Substitutions in a minibinder against a Streptomyces crystallin domain protein

The target was a beta/gamma crystallin domain-containing protein from Streptomyces.

Target sequence: MKTRSTSRNIFRFVGVTAAAVVATLATSLPASAAVDRTDCGNRNDILKLETNTGNLCFANPGVADVAIYGVNVVRPNNYTVTIGYQYAIGSEVLWVTRHPGENWEAPMHKITRIVIWG

Starting binder sequence: ESQISDEEFDRFVEAFRRMMKRAAKKAGSKKSRKKARRKFADMFEKLIPRALKSGSLDEALEAAFRLLA

In silico complex, binder last:
Amino acid sequence: MKTRSTSRNIFRFVGVTAAAVVATLATSLPASAAVDRTDCGNRNDILKLETNTGNLCFANPGVADVAIYGVNVVRPNNYTVTIGYQYAIGSEVLWVTRHPGENWEAPMHKITRIVIWG
Amino acid sequence: ESQISDEEFDRFVEAFRRMMKRAAKKAGSKKSRKKARRKFADMFEKLIPRALKSGSLDEALEAAFRLLA
């Protein structure tokens, strides 16, 4: 059984148990490693999202399926990242890539996907 | 709204990461790995919206392969 970050994001999947996800399409490629959510501390080297409710930090190459609301700034720091996001409620998911140091100051409703390339 | 599963998205990203790493190895330097990473991330950004709307992630992967050939 693959262990992925999706099982710990209770606020996105209210009422969803940690054991529910089955990767039925695994007939081909192995799943990407999950991006690690970590404390920001004094770090300025990892992906930082500044939100209305505080800062969130993410480390290591991989993918995260997320539901992060009220994001105002994306700070890639040392990473190249691709973010899937919705500008407003009901908007389509748009995609943006930020390279190291390319801070993106853009209030948005929700981030739904994070890809860290390294 | 997107019509692909999380697993399909993960597979698509992993395929891109593999292509990125293969391209960087052919060039043989750490500068080439950084350049490949930037190029592949930009390419992914351009291709993924079309793939999601068409439902053809395999076609988007094939297009990426051709751009790298």
């Amino acid at each position: 059984m693959k262990t992925r970050s999706t099982s710990r994001n209770i606020f996105r999947f209210v009422g969803v148990t940690a054991a529910a996800v089955v990767a039925t399409l695994a007939t081909s490629l192995p799943a990407s490693a999950a991006v690690d959510r970590t404390d920001c501390g004094n770090r300025n080297d990892i992906l930082k999202l500044e939100t209305n409710t505080g800062n969130l930090c993410f480390a290591n190459p991989g993918v995260a399926d997320v539901a992060i609301y009220g994001v105002n700034v994306v700070r890639p720091n040392n990473y190249t990242v691709t973010i899937g996001y919705q500008y407003a409620i009901g908007s389509e998911v748009l995609w943006v890539t930020r390279h190291p140091g390319e801070n993106w100051e853009a209030p948005m409703h929700k981030i739904t996907r994070i890809v860290i390339w390294g | 709204e997107s019509q692909i599963s999380d697993e399909e998205f993960d597979r698509f990203v992993e395929a891109f990461r593999r292509m990125m790493k293969r391209a960087a190895k052919k060039a043989g330097s750490k500068k080439s790995r950084k350049k490949a990473r930037r190029k592949f991330a930009d390419m992914f950004e351009k291709l993924i919206p079309r793939a999601l709307k068409s439902g053809s992630l395999d076609e988007a992967l094939e297009a990426a392969f051709r751009l790298l050939a």

All structures and binding effects described here were computed, not measured.

The first mutant, D6Y/R17E/D42F, was predicted to be a far worse binder than the starting design, which remained the baseline. Originally, binder Asp6 formed a salt bridge with target Arg113, Arg17 lay against target Trp117, and Asp42 hydrogen-bonded to target His99. With all three replaced, no reliable binding pose emerged.

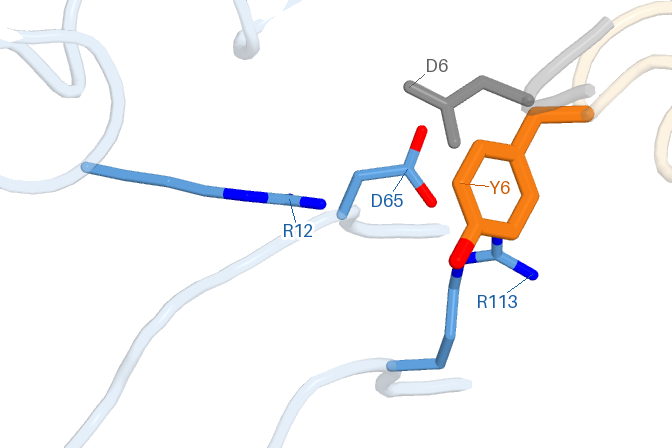
D6Y overlaid on the earlier pose, with the old side chain gray, the new one orange, and target residues including Asp65 and Arg113 blue. Here and below, any dashes link polar atoms that lie close in one sampled model; the text counts only contacts that most of the models share.

The predicted interaction between the target and the E7W/D10Y/R38H mutant was essentially unaffected. Binder Trp7 reached target Leu29, Tyr10 exchanged a repulsion from target Asp65 for contact with target Val63, and His38 hydrogen-bonded to target His99. However, the binder shifted and its Glu14 and Arg18 lost their contacts, perhaps cancelling the gains. The baseline stayed.

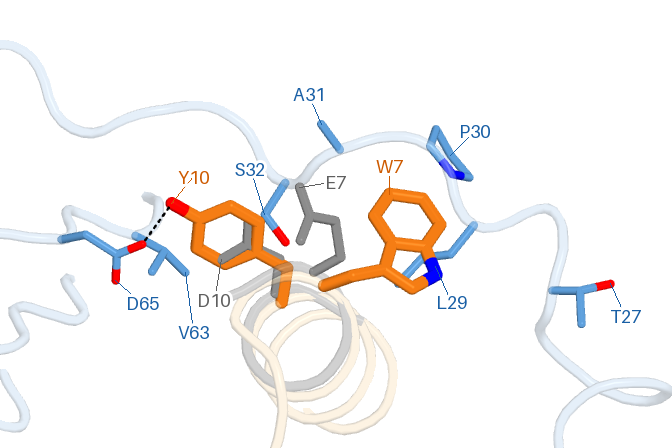
D10Y and E7W in the new pose, with target Leu29, Val63 and Asp65.

According to the prediction, R38N/A41P/L47F/A63I made the binder about as good at holding the target as before, and it was not kept. In a different pose, binder Pro41 touched target Thr80 and Trp117 but lacked alanine's backbone hydrogen bond to target Thr97, while Asn38 only grazed target His99. The other two positions made no lasting contact.

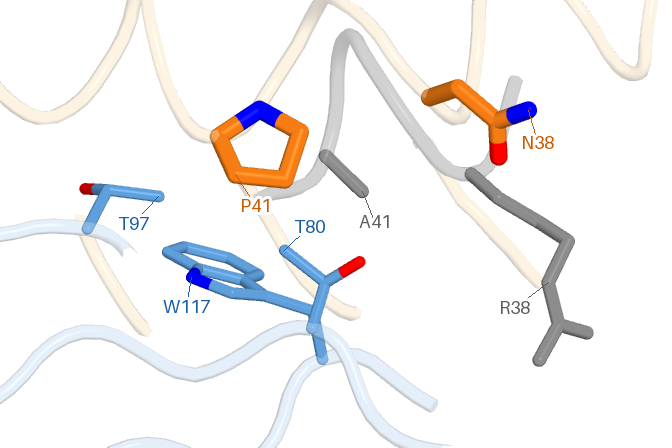
A41P and R38N in the new pose, with target Thr80, Thr97 and Trp117.

Our model estimated that E14K/R17E/R37Y greatly diminished binding, leaving no dependable pose. Binder Glu14 had hydrogen-bonded to target Ser32, and both arginines had rested on target Trp117. Arginine's flat, positive tip suits an aromatic ring better than glutamate does, which may help explain why both mutants containing R17E fared badly.

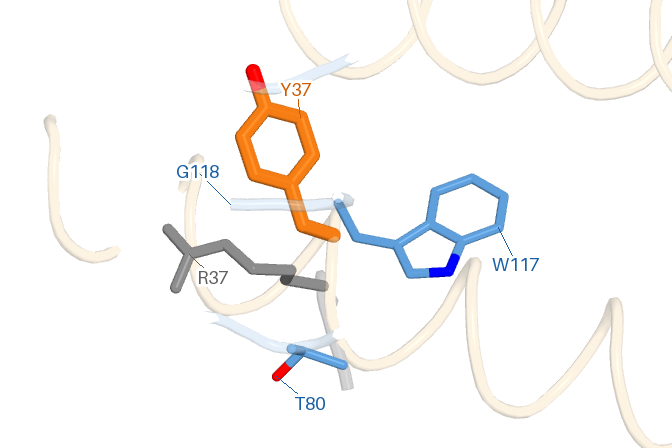
R37Y beside target Thr80, Trp117 and Gly118.

There was reason to expect that E14A/R38D made binding stronger, and it became the baseline. Binder Ala14 still hydrogen-bonded to target Ser32, using its backbone. Asp38 stayed against target His99 and added a hydrogen bond to target Thr80, as did the neighbouring binder Arg37. These new bonds plausibly helped, though neither substitution was tested alone.

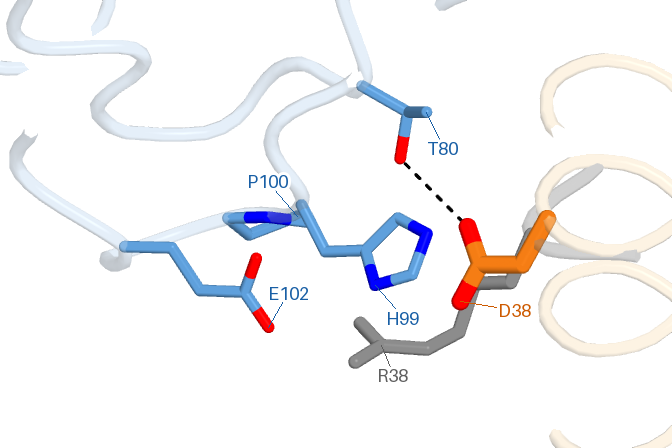
R38D with target Thr80, His99, Pro100 and Glu102.

R17F/R50K/A69Q came out of the prediction as a better binder and was carried forward. Where binder Arg17 had touched only target Trp117, Phe17 also covered target Gly62 and Val115, a largely nonpolar patch suited to a phenyl ring. Elsewhere, binder Phe44 gained contact with target Trp95 and Val13 lost it with target Trp117. Binder positions 50 and 69 lay outside the interface, making Phe17 the likeliest, though unproven, contributor.

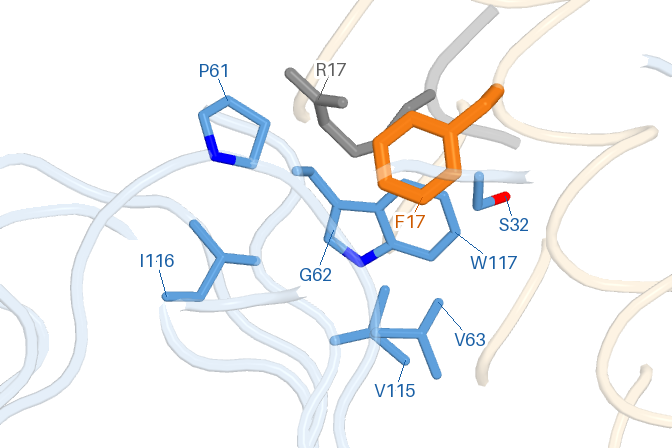
R17F among target residues including Gly62, Val115 and Trp117.

The modelled interaction between the target and the A15S/F17Y mutant suffered badly. Binder Tyr17 kept target Trp117 but traded target Gly62 and Val115 for Pro61. The pose shifted, binder Phe44 left target Trp95, and Ser15 lost alanine's faint contact with target Leu29. Tyrosine's extra hydroxyl may have fitted poorly where phenylalanine sat, although serine could also have weakened the first helix.

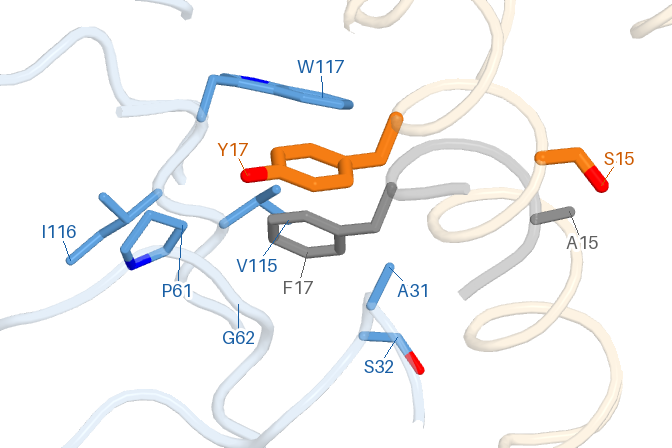
F17Y and A15S with target Pro61, Gly62, Val115 and Trp117.

According to the prediction, F9V/R11K/A41D made the binder much worse at holding the target, and it could not be placed with confidence. Binder Phe9 had spanned target Trp95 and Arg113, while Arg11 only brushed target Leu29. Binder Ala41 had sat against target Trp117 with its backbone bonded to target Thr97, probably an awkward place to bury a charge.

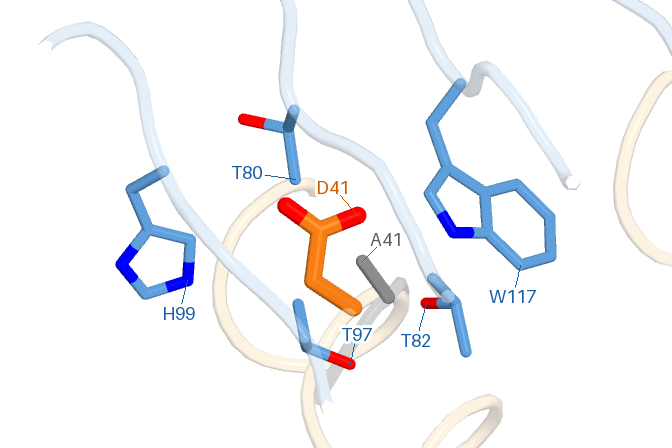
A41D overlaid on the earlier pose, with target Thr80, Thr82, Thr97 and Trp117.

Our model estimated that R37T/F44I sharply diminished binding, again without a trustworthy pose. Binder Arg37 had hydrogen-bonded to target Thr80 and the backbone of target Gly118, while Phe44 bridged target Thr82, Trp95 and Trp117. The shorter, branched replacements probably could not reach across these sites.

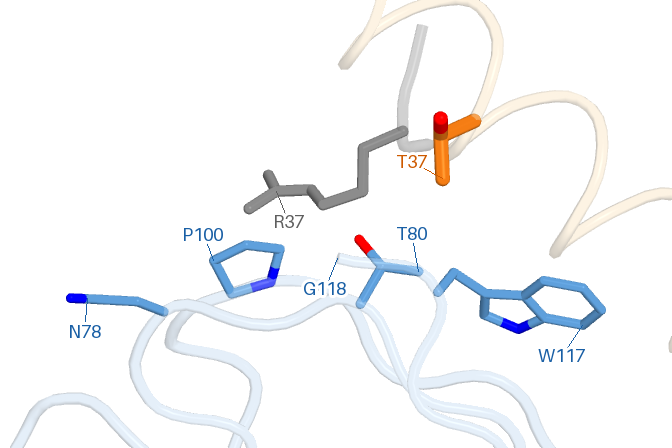
R37T with target Asn78, Thr80, Trp117 and Gly118.

There was reason to expect that D6S/F9V/F17R made binding much weaker. In a shifted pose, binder Ser6 hydrogen-bonded to target Asp65 but gave up the salt bridge to target Arg113. Val9 no longer reached target Trp95, and Arg17 lost target Gly62 and Val115. The new hydrogen bond apparently could not make up for the missing charge pair and aromatic rings.

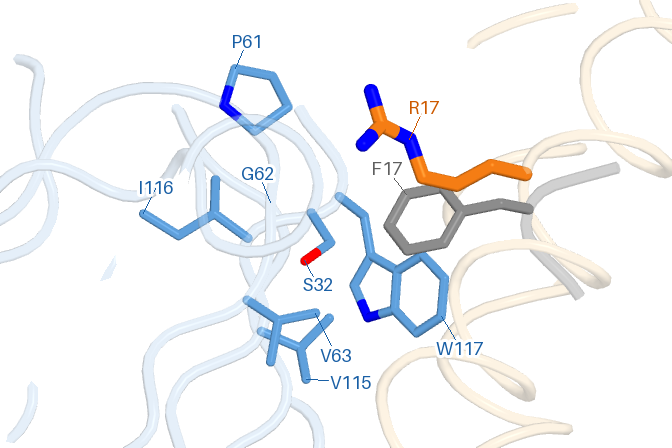
F17R with target Pro61, Gly62, Val115 and Trp117.

E1N/F40V was probably a better binder, going by the model, and became the baseline. Binder Phe40, in the second helix, had made no consistent target contact, whereas the smaller Val40 settled against target Trp117. Position 1 stayed clear of the target, so closer nonpolar packing around that tryptophan seemed the likelier explanation.

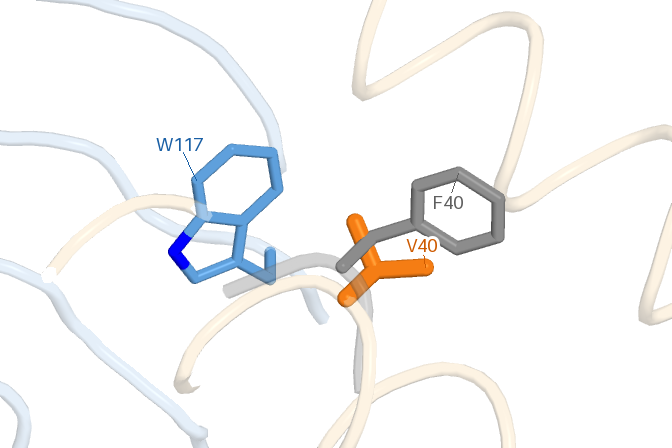
F40V beside target Trp117.

The computed interaction between the target and the K46Q/L52Q/S56D/L67I mutant benefited, and all four substitutions were kept. Binder Leu52 had scarcely reached target Trp95, but Gln52 both lay against it and hydrogen-bonded to it. Glutamine can suit a tryptophan because its amide can accept a bond from the ring NH. The other three made no stable target contact, though indirect effects remained possible.

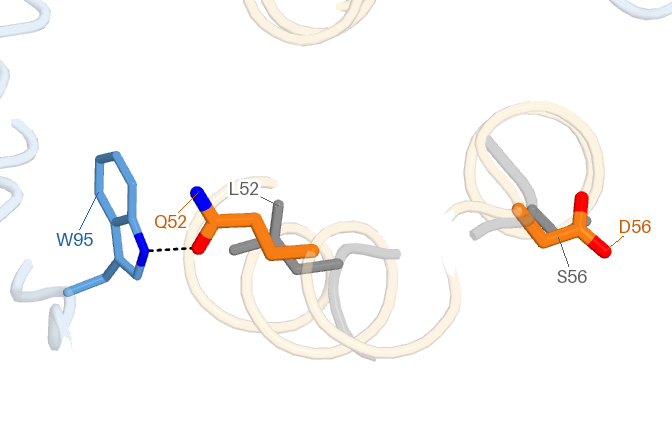
L52Q and S56D in the new pose, with target Trp95.

According to the prediction, A14W/F17W/A41Q/I48S left the binder far worse at holding the target, with no convincing pose. Binder Phe17 had by now nestled among target Ser32, Gly62, Val115, Ile116 and Trp117. Larger residues there and at positions 14 and 41 may have crowded the interface, while Ser48 removed a nonpolar side chain that had covered target Trp95.

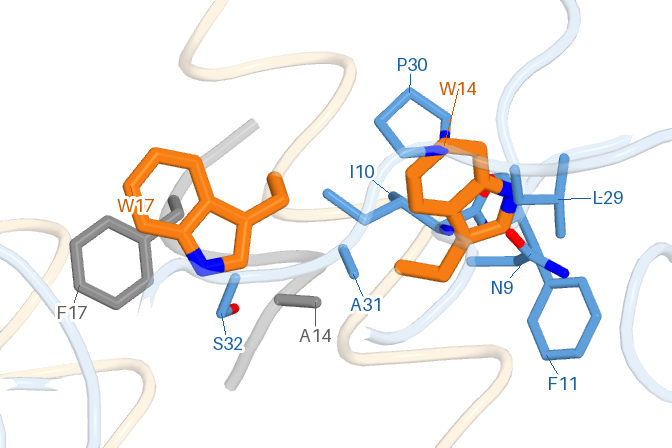
F17W and A14W overlaid on the earlier pose, with target Ile10, Phe11, Leu29 and Ser32.

Our model estimated that D6Y/F9Q diminished binding. Binder Tyr6 hardly touched target Arg113, the former salt bridge partner, although Gln9 hydrogen-bonded to it and stayed on target Trp95. Binder Asp10 took over the salt bridge and Ala41 regained its backbone bond to target Thr97, but Pro49 left target Trp95. The polar gains seemingly did not repay the poorer packing.

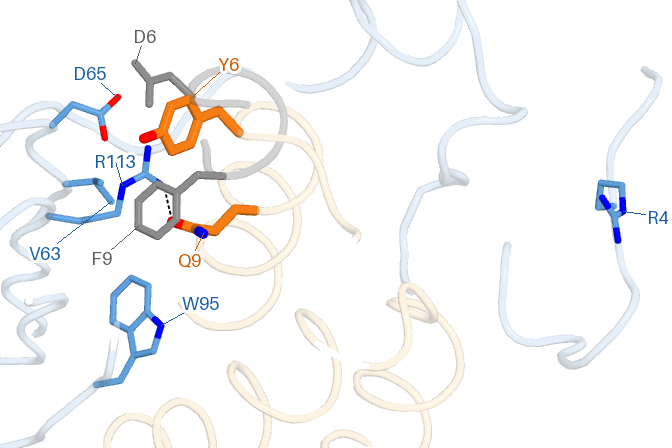
F9Q and D6Y with target Asp65, Trp95 and Arg113.

There was reason to expect that R37D/D38N/E45K made binding far weaker, and no reliable pose was found. Binder Arg37 and Asp38 had both hydrogen-bonded to target Thr80. Glu45 had stretched along target Trp95, Val96 and Thr97, bonding to that threonine's side chain and backbone. The two charge reversals also swapped hydrogen bond donors and acceptors, probably disrupting this network.

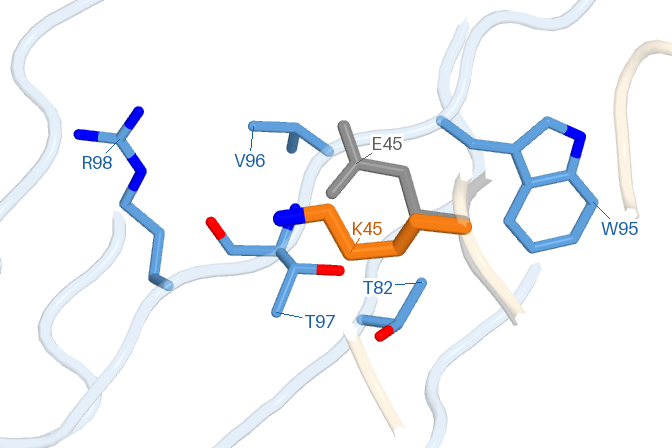
E45K overlaid on the earlier pose, with target Trp95, Val96, Thr97 and Arg98.

F17M/D38Y/F44Q/F65L was modelled as a far worse binder whose placement was uncertain. It removed the binder rings at positions 17 and 44, both of which had touched target Trp117, along with the aspartate bonded to target Thr80. Flexible methionine and polar glutamine were probably poor stand-ins for those flat surfaces. Binder Phe65 had been outside the interface.

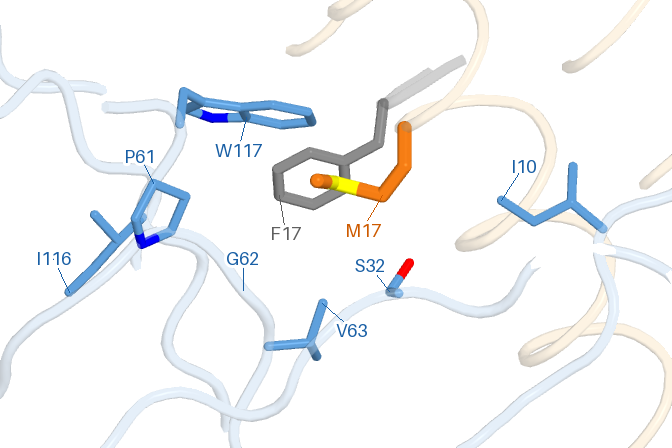
F17M overlaid on the earlier pose, with target Ser32, Gly62, Ile116 and Trp117.

The predicted interaction between the target and the F9L/F16Y/D38P/E62L mutant suffered severely, with no credible pose to inspect. Binder Phe9 had touched target Trp95 and Arg113, Phe16 had touched target Trp117, and Glu62 had no regular partner on the target. Pro38 may have distorted the binder's second helix, or Tyr16 may have brought a hydroxyl into nonpolar packing.

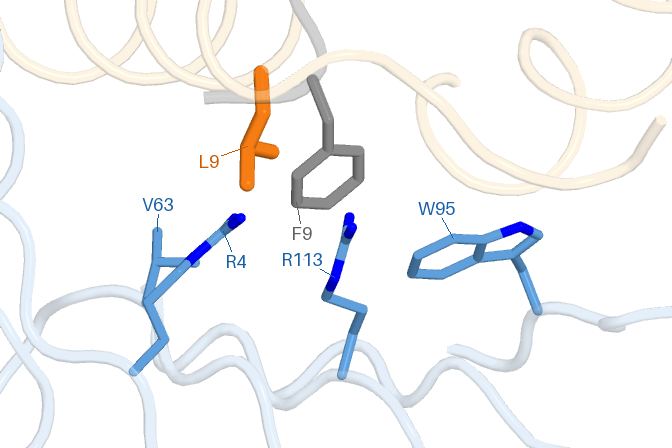
F9L overlaid on the earlier pose, with target Val63, Trp95 and Arg113.

According to the prediction, F9L/D38Y made the binder neither clearly better nor worse at holding the target, so the baseline stayed. Binder Leu9 preserved the contacts with target Trp95 and Arg113, while Tyr38 lay against target His99 and Pro100. As the pose shifted, the hydrogen bonds to target Thr80 disappeared, and binder Pro49 and Gln52 lost their packing against target Trp95. A salt bridge from binder Asp10 to target Arg113 and a backbone bond from Ala41 to target Thr97 may have compensated. This suggested that F9L and D38Y had not by themselves caused the two preceding drops.

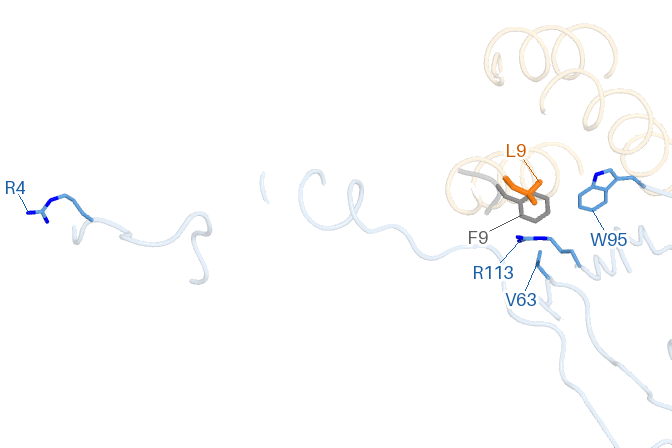
F9L with target Arg4, Val63, Trp95 and Arg113.

The best design overall was the baseline reached with K46Q/L52Q/S56D/L67I, which also carried E14A/R38D, R17F/R50K/A69Q and E1N/F40V. It was predicted to bind far better than the start, with a confidently modelled interface.

Final binder sequence: NSQISDEEFDRFVAAFFRMMKRAAKKAGSKKSRKKARDKVADMFEQLIPKAQKSGDLDEALEAAFRILQ

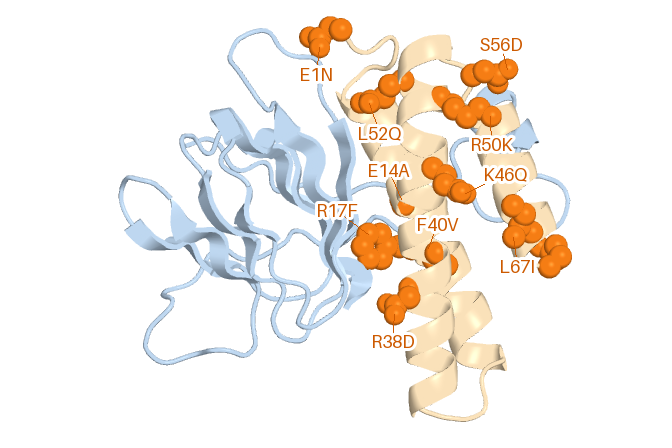
The final complex, with the target pale blue, the binder pale orange, and side chains that differ from the start as orange spheres.

The predictions favored a binder that covers target Trp95 and Trp117 with mostly nonpolar side chains from two helices. Binder Val13, Phe16, Phe17, Met20, Val40 and Ala41 surrounded Trp117, binder Phe9, Ile48 and Pro49 met Trp95, and binder Phe44 spanned both. Phenylalanine fared best at positions 17 and 44. Position 9 appeared to need a sizeable hydrophobic residue, either phenylalanine or leucine, and position 41 a compact one.

Around this core, the predictions favored matched polar partners: binder Asp6 for target Arg113, Arg37 for target Thr80 and Gly118, Asp42 for target His99, Glu45 for target Thr97, and Gln52 for target Trp95. Binder Asp38 also bonded to target Thr80, though that position was more tolerant. Because substitutions always came in groups, individual preferences remain inferences. The changes that the predictions argued against were replacing Phe17 or Phe44, even with another aromatic at 17, putting valine or a polar residue at 9, adding bulk or charge at 41, and reversing the charge of Arg37 or Glu45.